User: The target is a GNAT family N-acetyltransferase from Streptomyces, and the binder is a 70-residue minibinder.

Target sequence: MTTLRALTPADASGIRRIYSGAAVTYLMRPEMTASEAEAYVARVIEWSRAAPVAQYVLGVDVAGDLVGVVKLGRRPAGHGRVSYVLREDVWGRGYATAAVERLAAYAFTAAALESLGAKHHPDNPASGRVLTKAGFTCLGADGGFVHYWLDRDGRRESSGQHREGPGVSPGRTRCPRGRSSR

Starting binder: MITPEELKKSNPKLYEDIKKMVDDAAEYYIMKDTKTKEKLFKKLYKKMKDMTPEEAKEYQENATDNPDAQ

Structure prediction before any mutation:
């Protein structure tokens, strides 16, 4: 069972393992050193003490194993930015989708947010699949990233077709397709 | 791979954009190690070297807004 929990100083070695290997490929950092992981965990704990909390970083726990983090950053107008990082050796097990779904539920209830945004690097379509499975809608590519959105109500902005059809309502910039043809 | 000093001379605008991104990431992640910062600089240069100045600025803003976006 995938659960979310607060980090403690004892989690520094687990955090270092998460921010290692292929997991850092697209991030704004290379692999963490031990001292950097300790400092980052201390920073996360400081963020958790703000009134109100503006930046959440929660551990993704699977059977007592800290396999990743999910992040939620408050923005104006009841908006939140979502991201996640999983330790490379647990990829492909549905943990990212489960963790993002739980974070979204937390964001819309305890954090009282109205909407969530997320984005991924275009060369990482696996992140887009996670976001889509977690209920986000793709808004399109802009500024070197693919952007995603989730309203608390989950309402669609276009007419309510229940199945995909040709000529799905155009939005702003179209989402890049990773698949050939079509 | 171009060095930061060589980039500063040949393309000072790109150098400044990348340096600001590295400094912002270092504050967010508490990266104090010079070698860690140099690794990020090189990674960003490889990503950004073929961008127009406008593309580089937009990329910088989006990457800084959510450093863990993958």
């Amino acid at each position: 069972m995938t659960t979310l929990r607060a980090l403690t100083p004892a989690d520094a070695s687990g955090i270092r393992r998460i921010y290692s290997g292929a997991a850092v490929t697209y991030l704004m950092r290379p692999e963490m050193t031990a001292s950097e992981a300790e400092a980052y965990v201390a920073r996360v704990i400081e963020w958790s003490r703000a009134a109100p909390v503006a930046q959440y970083v929660l551990g993704v726990d699977v059977a007592g194993d800290l396999v990743g983090v999910v992040k939620l950053g408050r923005r104006p107008a009841g908006h939140g930015r979502v991201s996640y990082v999983l330790r490379e050796d647990v990829w492909g097990r549905g943990y990212a989708t489960a963790a993002v779904e739980r974070l979204a539920a937390y964001a819309f209830t305890a954090a009282a947010l109205e909407s969530l945004g997320a984005k991924h690097h275009p060369d990482n379509p696996a992140s887009g699949r996670v976001l889509t499975k977690a209920g986000f809608t793709c808004l399109g590519a802009d500024g070197g990233f693919v952007h995603y959105w989730l309203d608390r109500d989950g309402r669609r902005e276009s007419s309510g077709q229940h199945r995909e059809g040709p000529g799905v309502s155009p939005g702003r910039t179209r989402c890049p397709r990773g698949r050939s043809s079509r | 791979m171009i060095t930061p000093e060589e980039l500063k001379k040949s393309n000072p605008k790109l150098y400044e954009d990348i340096k600001k991104m590295v400094d912002d990431a270092a504050e967010y992640y508490i990266m104090k190690d010079t070698k860690t910062k140099e690794k990020l600089f090189k990674k960003l240069y490889k990503k950004m070297k073929d961008m127009t100045p406008e593309e580089a600025k937009e990329y910088q803003e989006n990457a800084t807004d959510n450093p863990d976006a993958q």

What is the site like?

Advisor: It includes the target's loop from Y26 to P30, a helix bearing E36, R43 and W47, and strands presenting K71, R75, R81, K119 and F145. All structures and outcomes here are computed, with each change's effect inferred from a prediction rather than measured.

User: What does K32P do to predicted affinity?

Advisor: It reduces it, so the starting design remains the current lead. Binder K32 only grazes target E36, and proline makes no lasting contact. That small loss explains little; proline may restrict the loop unfavorably.

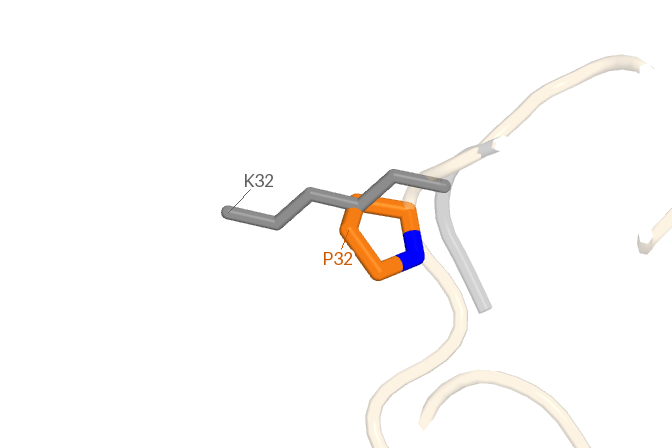
K32P, with the old side chain gray and the new one orange; target residues, blue in these close-ups, are too distant to be drawn. Throughout, dashed lines are the polar contacts of just the one model drawn; a bond that most other predictions lack is treated as absent in the text.

User: How would you describe the impact of L40D/D68K on binding?

Advisor: Strongly negative, most likely, with no reliable pose predicted. Binder L40 rests against target M28, while binder D68 hydrogen-bonds to target Y19 and pairs with K71. Putting charge beside methionine or lysine beside lysine could each be costly.

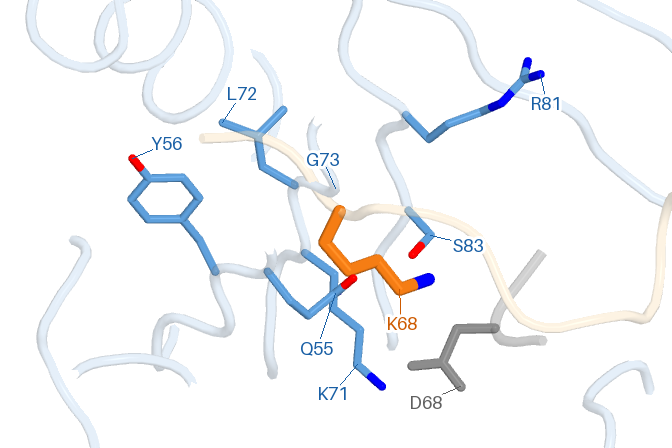
D68K, laid onto the earlier pose, with target residues including Q55, K71 and R81.

User: Could N62L/D68E strengthen binding?

Advisor: No, it likely weakens it greatly, and the model cannot place the binder confidently. Leucine cannot reproduce binder N62's side-chain hydrogen bond to target K119. Glutamate keeps D68's charge but may be too long. Their effects cannot be separated.

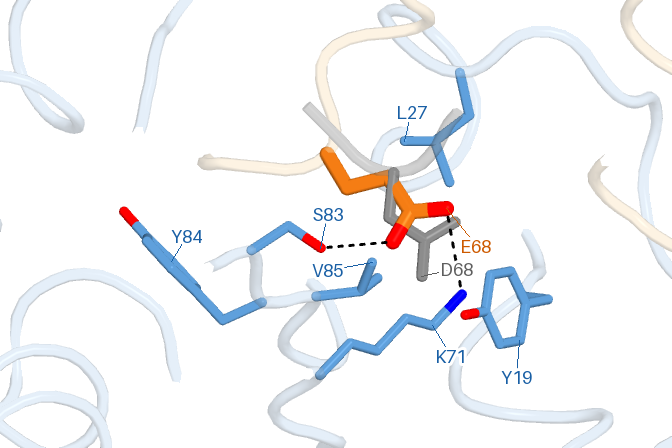
D68E with target residues including Y19, K71 and V85.

User: Does A63Y/Q70N leave affinity intact?

Advisor: No, predicted affinity drops sharply. Binder Y63 hydrogen-bonds to target M28's backbone but gives up alanine's packing on F145. Binder N70 gains a bond to target S127 and loses the backbone bond to H121. The binder's M21, A25 and Y29 all lose contact with M28, suggesting that tyrosine crowds the space around it.

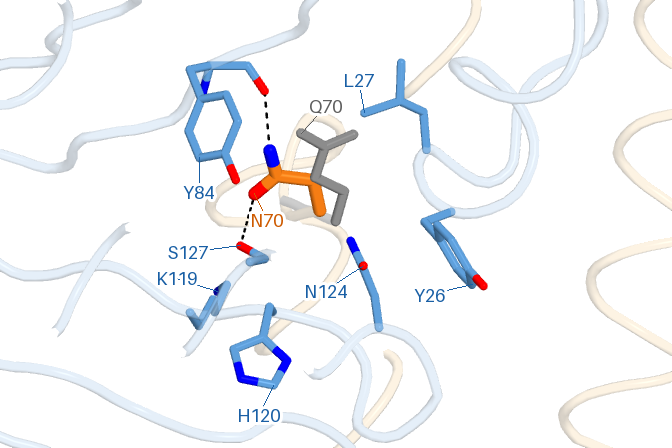
Q70N with target residues including Y84, N124 and S127.

User: Would Y28L/T36Y bind any differently from the current lead?

Advisor: Yes, far more weakly in the prediction, with no dependable pose. Binder Y28 lies against target W47 and hydrogen-bonds to K71, a bond leucine cannot make. Tyrosine may also be too bulky where binder T36 meets target P30 and E36.

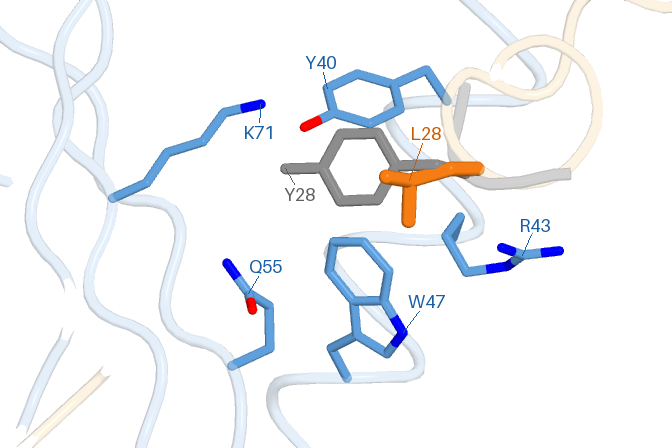
Y28L, laid onto the earlier pose, with target residues including R43, W47 and K71.

User: What does A25F/E58L/Q70T do to affinity?

Advisor: It is predicted to reduce it severely, leaving the pose uncertain. Phenylalanine may not fit where binder A25 touches target M28, and threonine may fall short of binder Q70's bond to target Y84's backbone. Binder E58 has only a glancing contact to lose, with target G143.

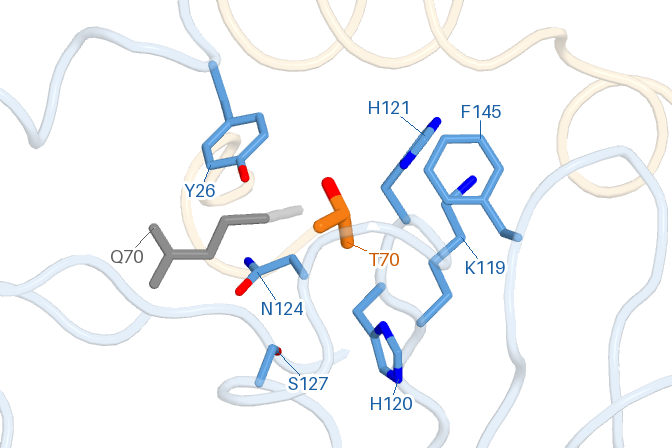
Q70T with target residues including H120, H121 and N124.

User: What is the impact of I30E/L44F?

Advisor: Most likely very negative, with no convincing bound arrangement. Binder I30 packs against target A39 and R43, and binder L44 against target M28. Glutamate could pair with arginine but sacrifices nonpolar surface, while phenylalanine may crowd the methionine.

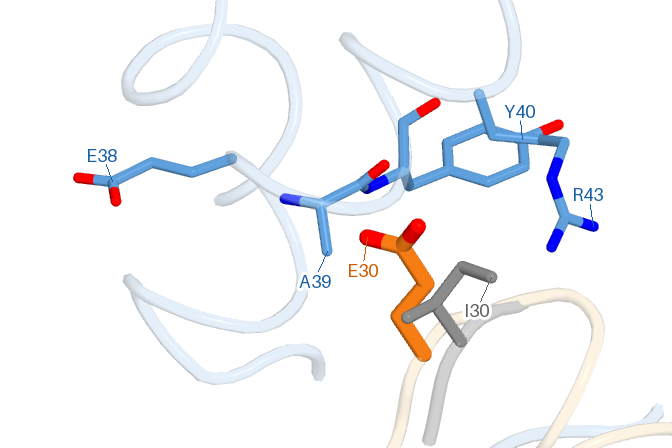
I30E, laid onto the earlier pose, with target E38, A39, Y40 and R43.

User: Could T34P/E58K boost binding?

Advisor: Yes, it likely does, and this becomes the current lead. Binder K58 forms a salt bridge with target D142 and packs against G143, which glutamate only brushed. Binder N62 and N66 also gain bonds to the target's backbone. Charge matching is a plausible cause, though P34, which makes no consistent contact, might help by stabilizing the start of its helix.

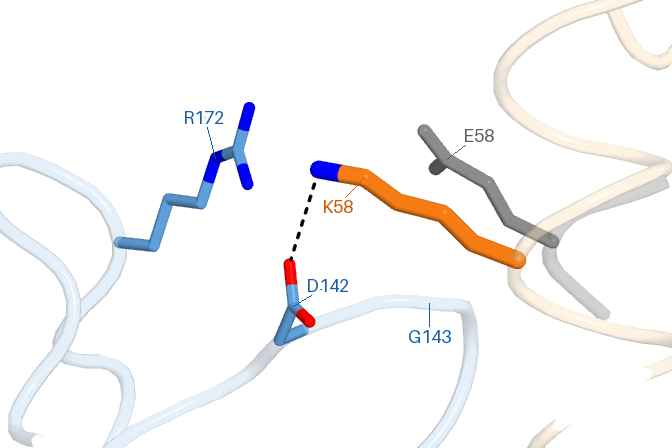
E58K with target D142, G143 and R172.

User: Does Y29F preserve affinity?

Advisor: No, predicted affinity drops. Binder F29 still packs against target Y19, M28 and R29, and adds a backbone bond to R29, but loses tyrosine's contact with Y40. Only the hydroxyl is removed, so it probably helps fill this pocket.

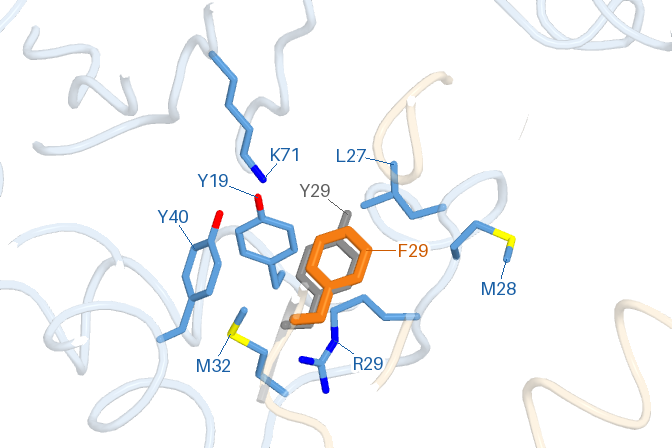
Y29F with target residues including Y19, M28, R29 and Y40.

User: Would E27R/D65N bind differently from the current lead?

Advisor: Yes, more weakly, according to the model. Both binder positions keep their backbone bonds, to target R43 and R75 respectively, but neutral N65 loses the salt bridges to target R75 and K119. Binder R27 also brings positive charge near R43. Both changes plausibly suit these basic surroundings less well.

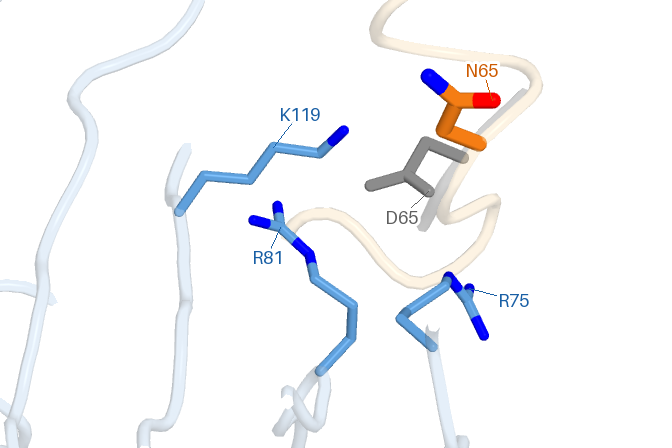
D65N with target R75, R81 and K119.

User: What does E27D/D33Y/D68E do to affinity?

Advisor: It cuts predicted affinity drastically, and no trustworthy pose emerges. Binder E27 bonds to target R43 through its backbone, and binder D33 hardly reaches target E36. D68E again lengthens a well-connected side chain, which makes it a suspect, though it is not tested alone.

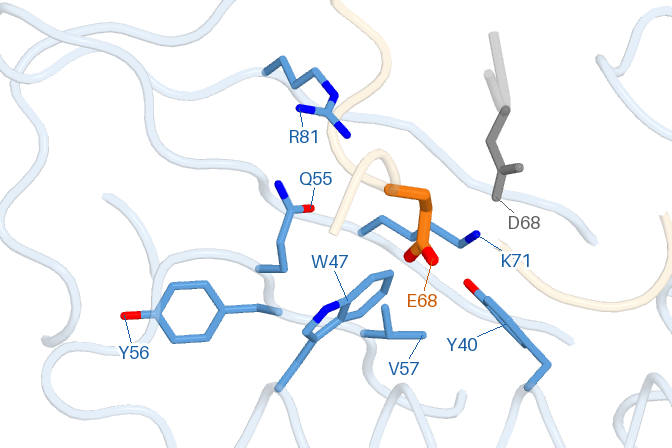
D68E, laid onto the earlier pose, with target residues including W47, Q55 and K71.

User: How would you describe the impact of K47A/Y59L/N66S?

Advisor: Heavily negative, most likely. Binder A47 loses lysine's bond to target H121, and binder S66 touches target K119 instead of bonding to V82 and S83. Binder L59 retains contact with target F145 and adds G144. Binder Q70 also loses its bond to target Y84, so the damage seems spread out.

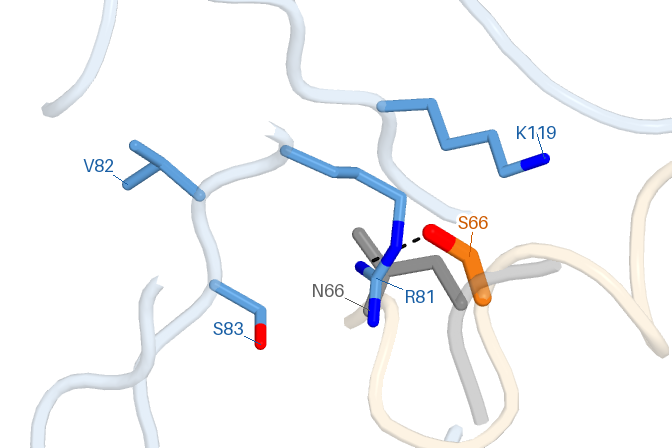
N66S with target R81, V82, S83 and K119.

User: Could I30V strengthen binding?

Advisor: Yes, it likely does, and it joins T34P/E58K in the current lead. Binder V30 packs against target A39 and R43 just as isoleucine does, so the contacts do not explain the gain. The smaller branched side chain may simply fit more comfortably.

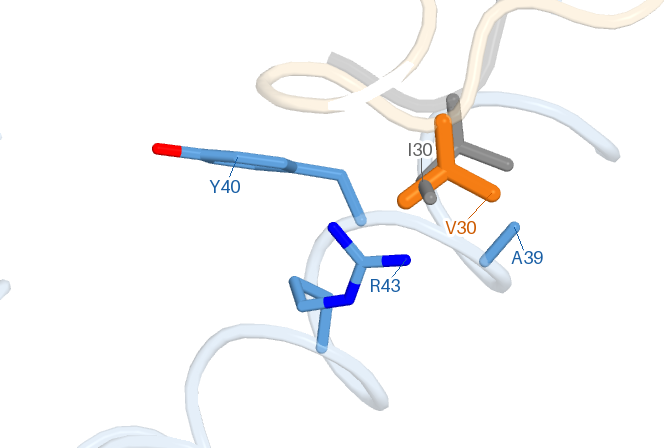
I30V with target A39, Y40 and R43.

User: Does D65E leave affinity intact?

Advisor: Yes, predicted affinity is about the same, and the current lead keeps D65. Binder E65 retains the salt bridges to target R75, R81 and K119, although binder N66 and D68 lose bonds to target V82 and Y19. These long, flexible basic side chains can apparently accommodate either acid.

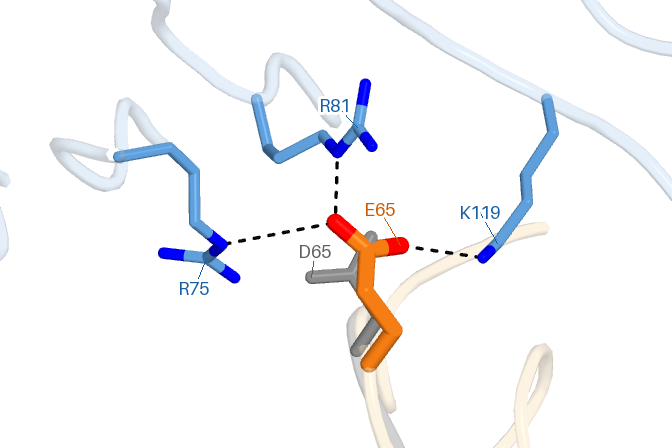
D65E with target R75, R81 and K119.

User: Would E27D/Y29K/T36I bind any differently?

Advisor: Yes, it is expected to bind far more weakly, with no settled pose. Lysine puts charge into the largely aromatic target pocket that binder Y29 fills. Isoleucine cannot make binder T36's hydrogen bond to target E36, and aspartate may strain the salt bridge binder E27 now makes with target R43.

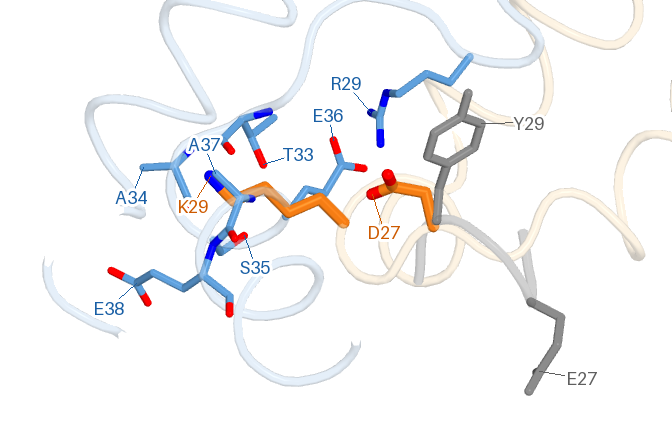
Y29K and E27D, laid onto the earlier pose, with target residues including R29, T33 and E36.

User: What does T36H/Y59M/Q70Y do to affinity?

Advisor: It reduces it greatly in the prediction. Binder Y70 abandons target Y84 and N124 for Y26, L27, M28 and F145. Binder M59 loses contact with target H121, while binder H36 keeps a bond to target E36. Binder A63 also leaves target M28, and binder D65 loses its bridge to K119, suggesting that the bulkier tail disturbs its neighbors.

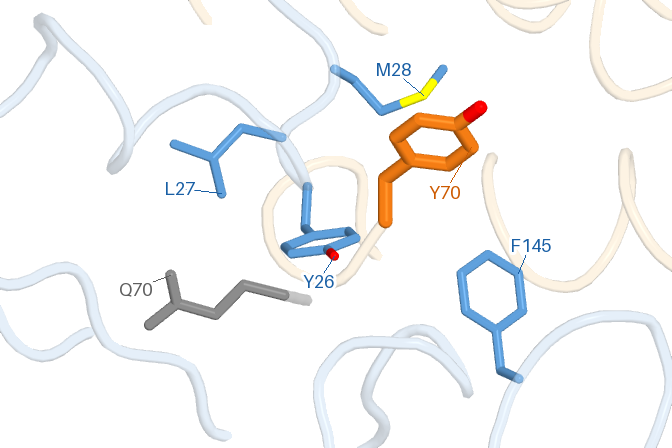
Q70Y, with the old binder laid onto the new pose, beside target Y26, L27, M28 and F145.

User: What is the impact of D24A/K47R/N66D?

Advisor: Positive, most likely, and all three changes enter the current lead. Where lysine only skims target H121, binder R47 bonds to target T25's backbone and packs against Y26. Binder D66 trades contacts with target V82 and K119 for a bond to S83, placing an acid in a basic region. Position 24 has no stable contact either way. Arginine's reach and aspartate's charge may both help, but neither is isolated.

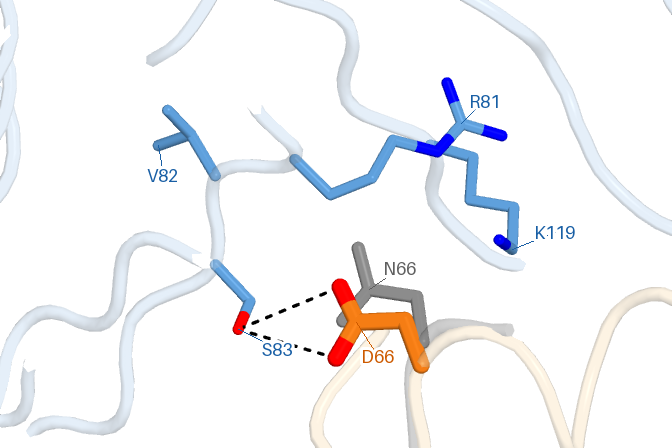
N66D with target R81, V82, S83 and K119.

User: Could T36I/N62T/D68P boost binding?

Advisor: No, it likely reduces it greatly, and the pose shifts. Binder I36 loses the bond to target E36, and binder T62 loses contact with target D142, G143 and F145. Binder P68 gives up aspartate's links to target Y19, K71 and V85. Removing these polar anchors together probably lets the binder slide.

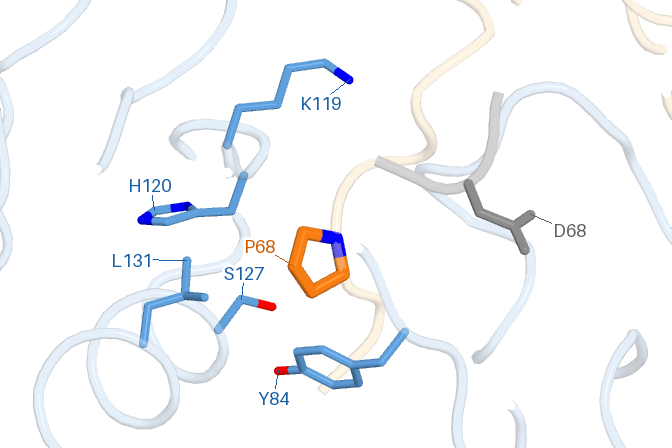
D68P, with the old binder laid onto the new pose, beside target residues including Y84, K119 and H120.

User: Which design comes out best overall?

Advisor: The one carrying D24A/I30V/T34P/K47R/E58K/N66D. It is predicted to bind far better than the start, with a confidently modelled interface.

Its sequence is: MITPEELKKSNPKLYEDIKKMVDAAAEYYVMKDPKTKEKLFKKLYKRMKDMTPEEAKKYQENATDDPDAQ

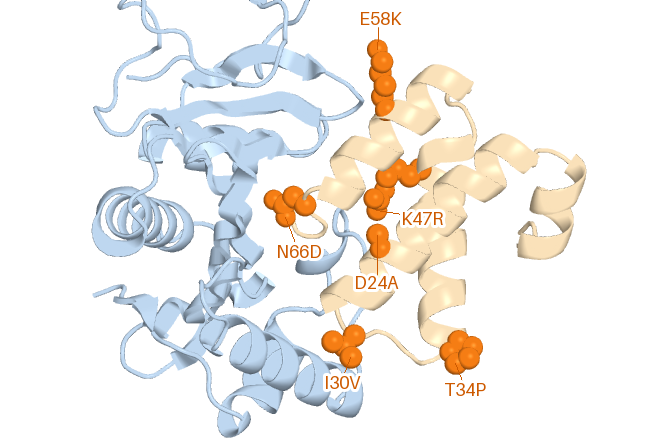
The final complex, with the target pale blue, the binder pale orange and side chains that differ from the start as orange spheres.

User: What does this target want from a binder?

Advisor: The predictions favor a snug, mostly nonpolar enclosure for target M28, built from binder M21, A25, Y29, L40, L44, A63 and P67. Single changes support tyrosine over phenylalanine at binder position 29, valine over isoleucine at 30, lysine over proline at 32, and either acid at 65, facing target R75, R81 and K119.

Evidence from combined changes is less direct. It favors keeping binder D68 and Y28 at target K71, and the hydrogen-bonding side chains of binder T36, N62 and Q70. Binder R47 and D66 arrive in one predicted improvement and P34 and K58 in another, although K58's salt bridge to target D142 is absent from the final model.

The predictions argue against adding bulk or charge around target M28, removing acids that face the target's basic residues, and altering binder D68 or Q70, where even conservative replacements appear only in designs expected to bind far more weakly.